# An antibody Fv against a STAS/SEC14 domain protein

The binder covers a helix and neighbouring loops on a STAS/SEC14 domain-containing protein from Hyphomicrobiales, a surface that mixes leucines with charged side chains.

Target sequence: MIEVLSAPDNIAAFRVAGTVTASDYDQIIPAIEEKLSDHEDIGILADLTGFEDMTGDALRRDLEYGLSKLGEFHRFKRAAVITDKQ

Starting binder: VH: EVQLQESGPGLAKPSQTLSLTCSVTGSSITSSLWNWIRKFPGNKLEYMGYIRYFGLTYYNPSLKSQISITRDTSKNHYYLQLNSVTTEDTATYYCARLSVKEFIMDVWGTGTTVTVSS VL: DIVLTQSPASLPVSLGQRATISCRASKSVLQNDDNWMHWYQQKPGQPPKPLIYLADNLESGVPARFSGSGSGTDFTLNIHPVEEEDAATYYCQHDTNNPWTFGGGTKLEIK

Co-folded model of the target and the binder:
Amino acid sequence: MIEVLSAPDNIAAFRVAGTVTASDYDQIIPAIEEKLSDHEDIGILADLTGFEDMTGDALRRDLEYGLSKLGEFHRFKRAAVITDKQ
Amino acid sequence: EVQLQESGPGLAKPSQTLSLTCSVTGSSITSSLWNWIRKFPGNKLEYMGYIRYFGLTYYNPSLKSQISITRDTSKNHYYLQLNSVTTEDTATYYCARLSVKEFIMDVWGTGTTVTVSS
Amino acid sequence: DIVLTQSPASLPVSLGQRATISCRASKSVLQNDDNWMHWYQQKPGQPPKPLIYLADNLESGVPARFSGSGSGTDFTLNIHPVEEEDAATYYCQHDTNNPWTFGGGTKLEIK
């Protein structure tokens, strides 16, 4: 489950709870792409305090998106993750 | 051509911290997902964890209090640290890249054997 | 954790015959029409080499005499005809969810 959070115009912010699935990326990717279309550089904020697990299909979606963004990683100026480190 | 090579101490004593390096050539470690796997005497394989782009990590819960995976992108190296080792950590340690399209570990290092003995 | 049970643990086979290796998962690895099961070959003194990804897809450069099948919890690696270079240990592995696990291995021996 994913919730898109309110954030400054150049920041894409998300809260994640439970198990991340491939369908959660149907919300994440468009939200990021909208910010990228409006700004040369953006920040990412991910609240993972409720995160429990990630399916292989979700991880594949994430890695495929990262691969599609090779050469554009400079556009992600700030990336922050909120987690309960164990 | 992508190549991975592990290096480490060969021998460690119980209670020490084990530190291993994976040196990567032919690809940047700033992309994709990079793994540590170990093979015990008796040929059992254990998945240990990964580091992926943006430095995000995953650790096998069985190792969670001992393991740390880090990277140095300027050297194109990533690292395994295993705290408070015991003789049960004697193994051959492998680093490996995940193929994103196939979702299989497609390129492996040659392995480095570590013996933990008093 | 998903436990992967391979059988047999040791498989002696004559050249030219069929080798059949089983991997059973304690929970289904089928997710969104994909089976998140893979096969590796490891020869003595070498790292594991990928063979089959997502249950039944041959890795590039792997001979057509290797094939994978199965769905859900029951998976099979077939080698036919067996050749001398196939003497190795074979592992199944899943990455359906965390943690990722390997089977215990099947040692293929040419008799």
């Amino acid at each position: 489950m994913i919730e898109v959070l309110s954030a400054p115009d150049n920041i894409a912010a998300f809260r994640v709870a439970g198990t991340v699935t491939a369908s959660d990326y149907d919300q994440i990717i468009p939200a990021i792409e909208e910010k990228l279309s409006d700004h040369e550089d953006i920040g990412i904020l991910a609240d993972l305090t409720g995160f429990e697990d990630m399916t292989g299909d979700a991880l594949r979606r994430d890695l495929e998106y990262g691969l599609s963004k090779l050469g554009e990683f400079h556009r992600f100026k700030r990336a922050a993750v909120i987690t309960d480190k164990q | 051509e992508v190549q991975l090579q592990e290096s480490g101490p060969g021998l460690a004593k119980p209670s020490q911290t084990l530190s291993l390096t994976c040196s990567v050539t032919g690809s940047s470690i700033t992309s994709s997902l990079w793994n540590w796997i170990r093979k015990f005497p008796g040929n059992k394989l254990e998945y240990m964890g990964y580091i992926r782009y943006f430095g995000l990590t995953y650790y096998n819960p069985s190792l969670k209090s001992q393991i740390s995976i880090t990277r140095d992108t300027s050297k194109n190296h990533y690292y395994l640290q295993l705290n408070s080792v015991t003789t049960e950590d004697t193994a051959t340690y492998y680093c490996a890249r995940l193929s994103v399209k196939e979702f299989i570990m497609d390129v492996w290092g040659t392995g480095t054997t570590v013996t933990v003995s008093s | 954790d998903i436990v992967l049970t391979q059988s047999p643990a040791s498989l002696p086979v004559s050249l030219g015959q069929r080798a059949t290796i089983s991997c059973r998962a304690s929970k289904s690895v089928l997710q969104n029409d994909d089976n998140w099961m893979h096969w590796y070959q490891q020869k003595p003194g070498q790292p594991p080499k990928p063979l089959i990804y997502l249950a039944d897809n041959l890795e590039s450069g792997v001979p057509a005499r290797f094939s994978g099948s199965g769905s859900g919890t029951d998976f099979t690696l077939n080698i036919h005809p067996v050749e001398e270079e196939d003497a190795a240990t074979y592992y199944c592995q899943h990455d359906t969810n965390n943690p990722w696990t390997f089977g215990g291995g099947t040692k293929l021996e040419i008799k």

Every structure and effect here is computed, and none is confirmed by experiment. H: and L: mark the binder's heavy and light chains, each numbered sequentially, and residues without a prefix belong to the target. Each step is compared with the baseline, the best design so far.

## The rim of the patch and D62

H:S31 rests on L70, H:S32 and H:L56 graze L63 and V81, and L:T96 forms a backbone hydrogen bond with G56. Would H:S31I, H:S32D, H:L56Q and L:T96W make this a poorer binder?

Yes, it is predicted to be poorer. The tryptophan keeps the backbone bond and lies against T55, G56 and D57, but L:Q31 leaves T55 and L:N98 loses its side-chain bond to D53. The large ring may crowd its neighbours, though the heavy-chain changes could also contribute.

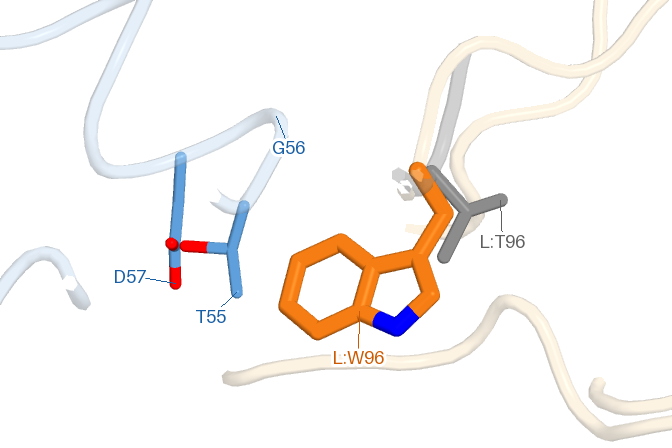
L:T96W beside T55, G56 and D57, with the old side chain gray, the new one orange and the target's residues blue. Only one of the repeated predictions is pictured each time, with dashes for its possible hydrogen bonds; a bond that most other predictions lack is treated as absent in the text.

H:Y50 touches L59, while H:Y53 hydrogen-bonds to D62 and sits against D62, L63 and G66. In which direction do H:Y50P and H:Y53K shift affinity?

Downward, by prediction. The lysine forms a salt bridge with D62, but H:R52 loses its own, and H:L33, H:P50 and H:R52 all miss L59. Fresh contacts with L48, F51 and M54 apparently cannot compensate for the loosened hold on the helix.

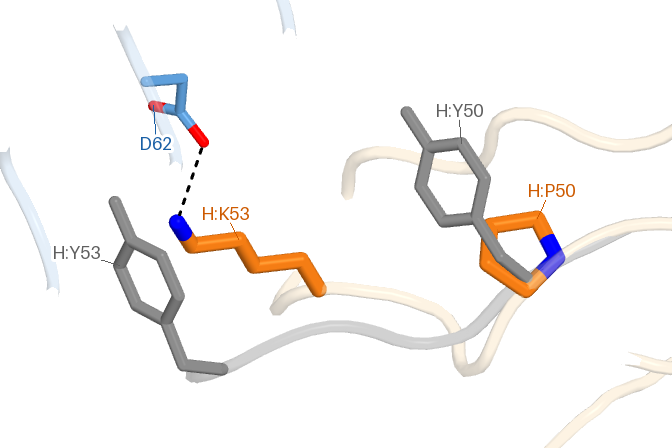
H:Y53K and H:Y50P with D62, the old binder laid onto the new pose.

## Around G56 and R60

H:V100 contacts L63 and E64, and H:F103 covers G56, L59 and R60. L:D34 pairs with R60, and L:N98 bonds to D53. How do H:V100I, H:F103L, L:D34P and L:N98I affect the bound state?

It is predicted to be greatly destabilised, with no reliable placement of the binder. Removing an aromatic ring, a charge and a polar amide together may strip away too much support.

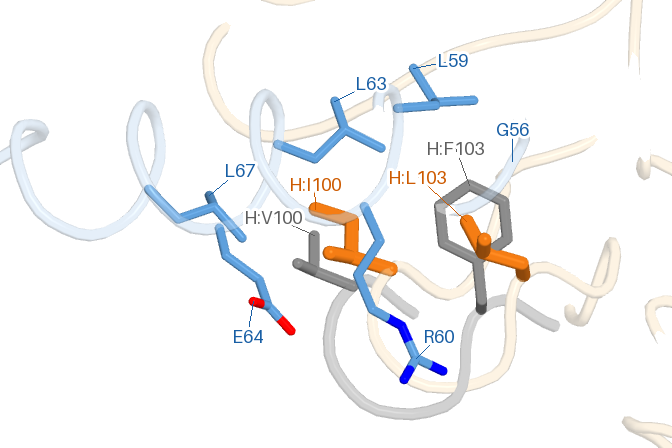
H:V100I and H:F103L with G56, L59, R60, L63, E64 and L67.

H:F54 leans on F76, H:L56 brushes V81, H:F103 spans G56, L59 and R60, and L:Q31 touches T55. Is a variant with H:F54Y, H:L56P, H:F103W and L:Q31P expected to keep, gain or lose binding?

It is likely to lose binding. H:W103 meets L59, R60 and L63, while H:Y54 trades F76 for a hydrogen bond to D62. H:Y53 loses its grip on D62, suggesting that the new tyrosine displaces an existing partner.

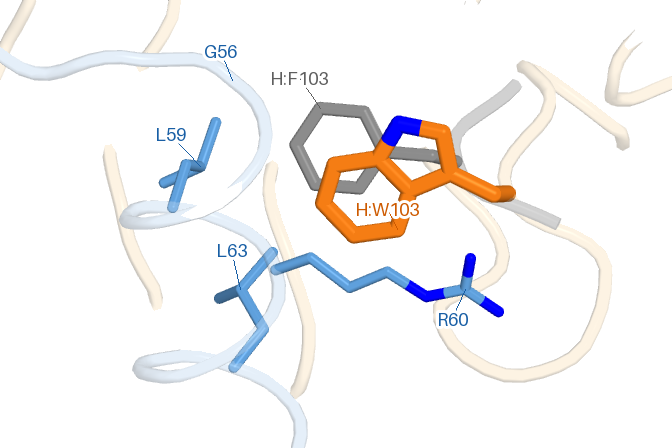
H:F103W with G56, L59, R60 and L63.

H:S32 skims L63, and H:R52 lies on L59 and L63 while pairing with D62. H:F103 and L:D34 both engage R60. How would binding shift with H:S32G, H:R52G, H:F103P and L:D34E?

It would likely weaken sharply, and no trustworthy pose emerges. Glycine cannot form the D62 salt bridge, and proline lacks the ring's broad face. Either loss could outweigh keeping a negative charge at L:34.

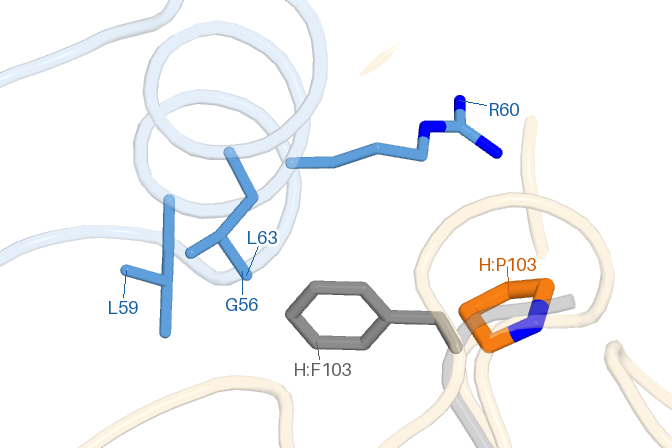
H:F103P with G56, L59, R60 and L63, the variant laid onto the earlier design's pose.

## Around L59

H:Y50 contacts L59, and L:N98 bonds to D53 through both backbone and side chain. What do H:Y50S and L:N98S do to affinity?

They probably leave it about unchanged, and the baseline stays. L:S98 keeps the backbone bond, while H:S50 and H:L33 lose L59. Neither the tyrosine ring nor the asparagine amide seems essential.

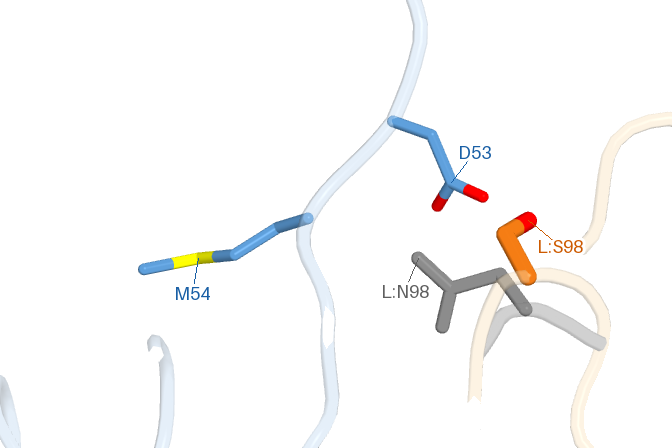
L:N98S beside D53 and M54.

H:L33 nestles against L59 and L63, and H:Y53 holds D62, L63 and G66. Suppose H:L33F and H:Y53A were present: would the binder be poorer?

Yes, far poorer in the prediction, and its position becomes uncertain. Alanine gives up the tyrosine's ring and hydroxyl, while phenylalanine may be too bulky beside the target's leucines. The two effects cannot be separated.

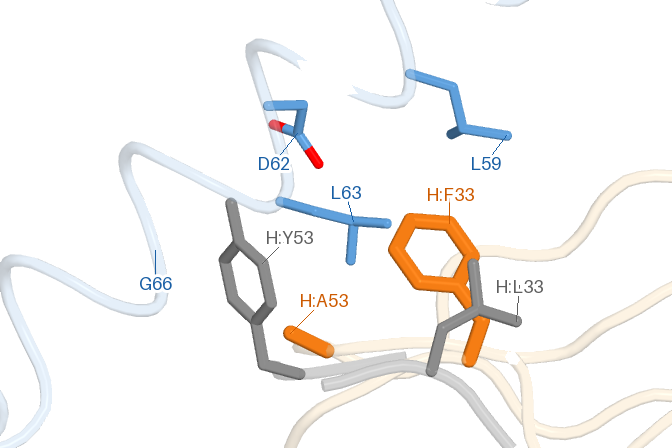
H:Y53A and H:L33F with L59, D62, L63 and G66.

With H:L33 on L59 and L63, and L:T96 bonded to the G56 backbone, which way do H:L33R and L:T96M move affinity?

Steeply downward, the prediction says, with no dependable pose. A charged arginine plausibly suits this greasy spot poorly, although the methionine may share the blame.

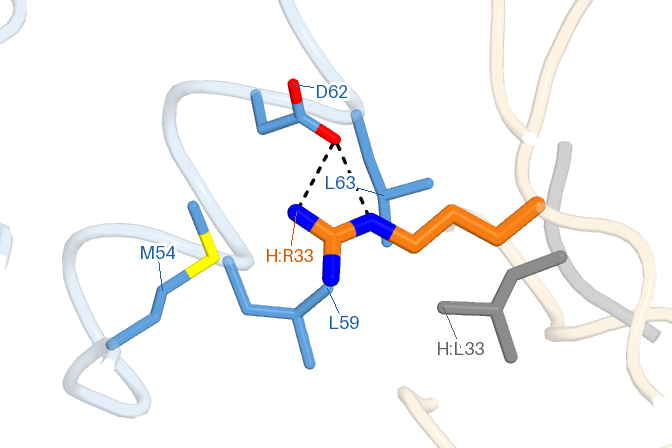
H:L33R with M54, L59, D62 and L63.

## The helix from D57 to L67

L:N32 hydrogen-bonds to D57, and L:W36 lies over G56, D57 and R60. How would you characterise the impact of L:N32P and L:W36F on the bound state?

It is predicted to be stabilised, and this design becomes the baseline. L:F36 keeps the same partners, L:P32 only grazes D57, and L:Q31 moves from T55 to D57. The smaller ring or a stiffer loop may fit better, but the contacts do not clearly explain the gain.

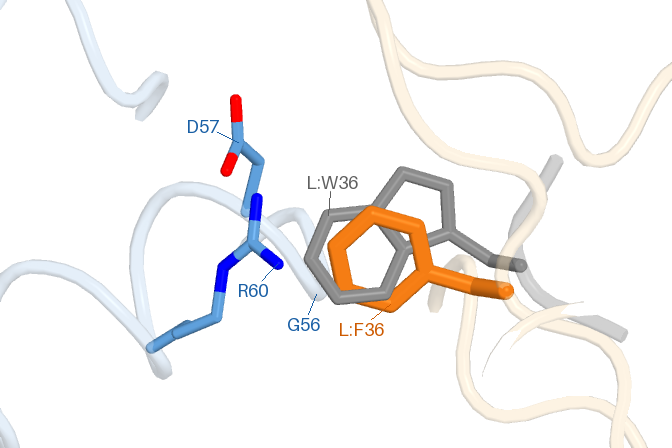
L:W36F against G56, D57 and R60.

H:V100 meets L63 and E64, H:F103 covers G56, L59 and R60, L:N98 bonds to D53, and L:W100 touches L59. Should H:V100I, H:F103Q, L:N98K and L:W100A keep, gain or lose binding?

A loss is expected. H:I100 keeps the valine's partners, but H:Q103 retains only R60, L:K98 lets go of D53, and L:A100 has no lasting contact. H:L33, H:Y50 and H:R52 also leave L59, so uncovering that leucine is a likely cost.

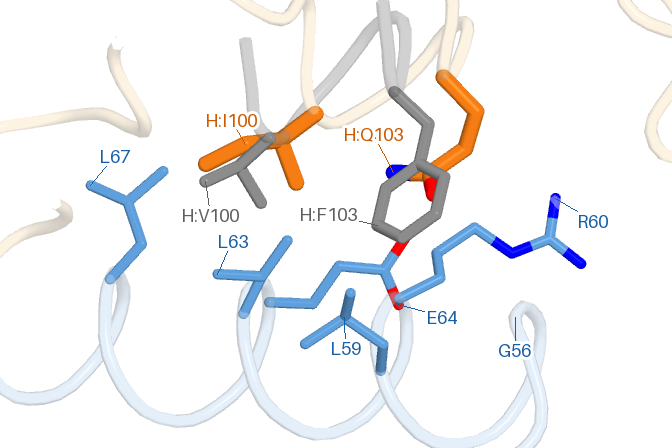
H:V100I and H:F103Q with G56, L59, R60, L63, E64 and L67.

H:L56 and H:Y59 make no lasting contact in this baseline, H:V100 touches L63 and E64, and L:D34 pairs with R60. How would binding respond to H:L56F, H:Y59Q, H:V100L and L:D34N?

It would likely weaken. H:F56 reaches V81 and H:L100 exchanges E64 for L67, but neutral L:N34 only brushes R60, and H:Y50 leaves L59. The missing salt bridge may matter more than the added nonpolar contact.

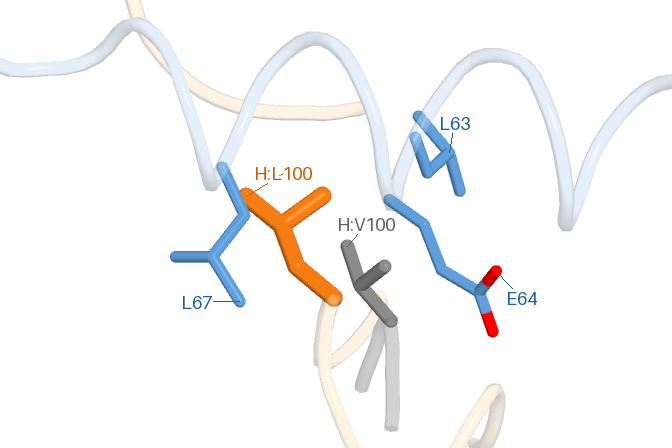
H:V100L with L63, E64 and L67.

## The binder's loops along the helix

H:L33 contacts L59 and L63, H:L56 has no regular partner, L:Q31 bonds to the D57 backbone, and L:L54 grazes R60. How do H:L33F, H:L56Q, L:Q31Y and L:L54W change affinity?

They probably lower it greatly, leaving no credible pose. The added aromatic rings may overcrowd the interface. Every replacement tried at H:33 comes with a large predicted loss, though none is tested alone.

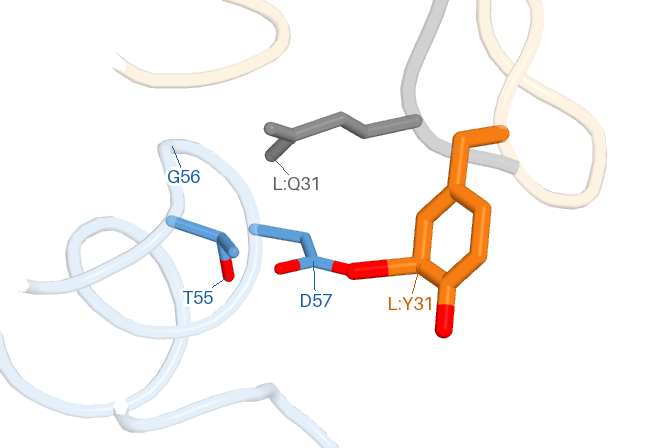
L:Q31Y beside T55, G56 and D57.

H:S31 and L:L54 lightly touch L70 and R60, L:Q31 holds D57, and L:F36 covers G56, D57 and R60. Would H:S31K, L:Q31W, L:F36R and L:L54G give a poorer binder?

Yes, a much poorer one by prediction, and the binder cannot be placed with confidence. Arginine at L:36 would bring a positive charge next to R60, and tryptophan at L:31 may not fit where the glutamine bonds.

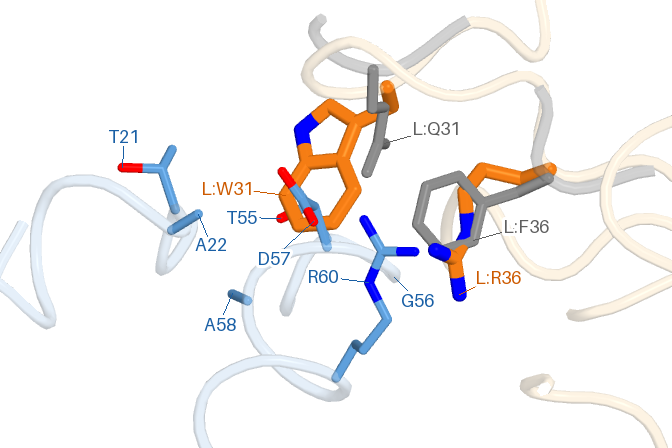
L:F36R and L:Q31W with T55, G56, D57 and R60, the variant laid onto the earlier design's pose.

H:T30 and L:E59 have no stable contact, L:P32 skims D57, and L:N97 brushes D53, M54 and G56. In which direction do H:T30S, L:P32S, L:E59A and L:N97S shift affinity?

Upward, by prediction, and this becomes the baseline. L:S32 touches and hydrogen-bonds to D57, and L:Q31 gains a bond to the G56 backbone, although H:F103 leaves G56 and L:N98 loses a bond to D53. A better polar fit at the start of the helix may explain it, but no change is isolated.

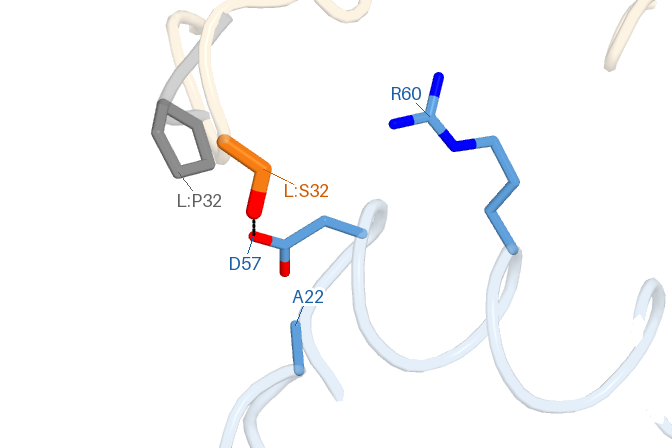
L:P32S with A22, D57 and R60.

H:R52 touches L59 and pairs with D62, while H:V100 contacts L63, E64 and L67. What do H:R52K and H:V100I do to the bound state?

It is predicted to be about unaltered, so the baseline stays. Lysine keeps the salt bridge without touching L59, and isoleucine keeps the valine's partners. Preserving charge and branched shape seems sufficient here.

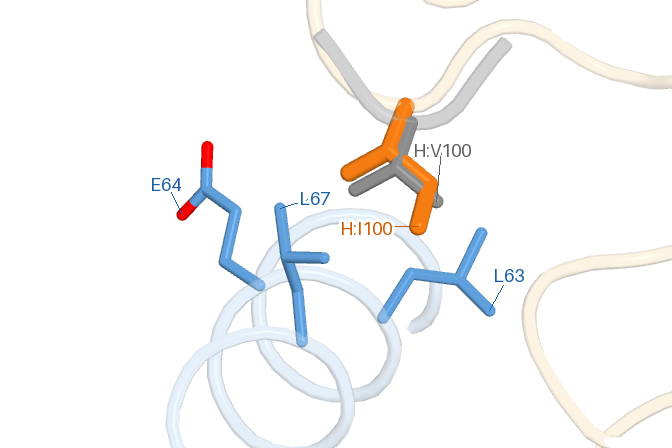
H:V100I with L63, E64 and L67.

## The whole interface

The best design carries H:T30S, L:N32S, L:W36F, L:E59A and L:N97S relative to the start. It is predicted to bind far better than the starting Fv, with a moderately confident interface.

Final binder: VH: EVQLQESGPGLAKPSQTLSLTCSVTGSSISSSLWNWIRKFPGNKLEYMGYIRYFGLTYYNPSLKSQISITRDTSKNHYYLQLNSVTTEDTATYYCARLSVKEFIMDVWGTGTTVTVSS VL: DIVLTQSPASLPVSLGQRATISCRASKSVLQSDDNFMHWYQQKPGQPPKPLIYLADNLASGVPARFSGSGSGTDFTLNIHPVEEEDAATYYCQHDTSNPWTFGGGTKLEIK

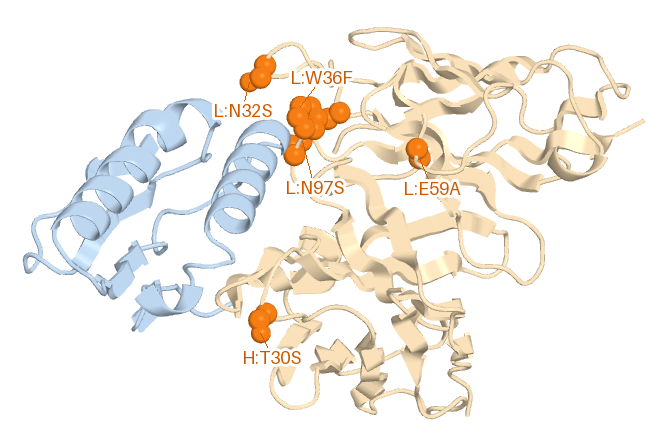
The final complex, with the target pale blue, the binder pale orange and side chains that differ from the start as orange spheres.

The predictions favor nonpolar cover for L59 and L63 from leucine at H:33, phenylalanine at H:103, valine or isoleucine at H:100, and tryptophan at L:100. Polar partners surround this core: arginine or lysine at H:52 and tyrosine at H:53 for D62, and aspartate at L:34 for R60. At G56 and D57, they favor glutamine at L:31, serine at L:32, phenylalanine at L:36 and the backbone bond from L:T96. H:50 and L:98 tolerate serine.

Since every change is tested in combination, the warnings are inferences. The predictions argue against uncovering L59, breaking either salt bridge, placing a positive charge at H:33 or L:36, and crowding H:33, L:31 or L:96 with larger side chains.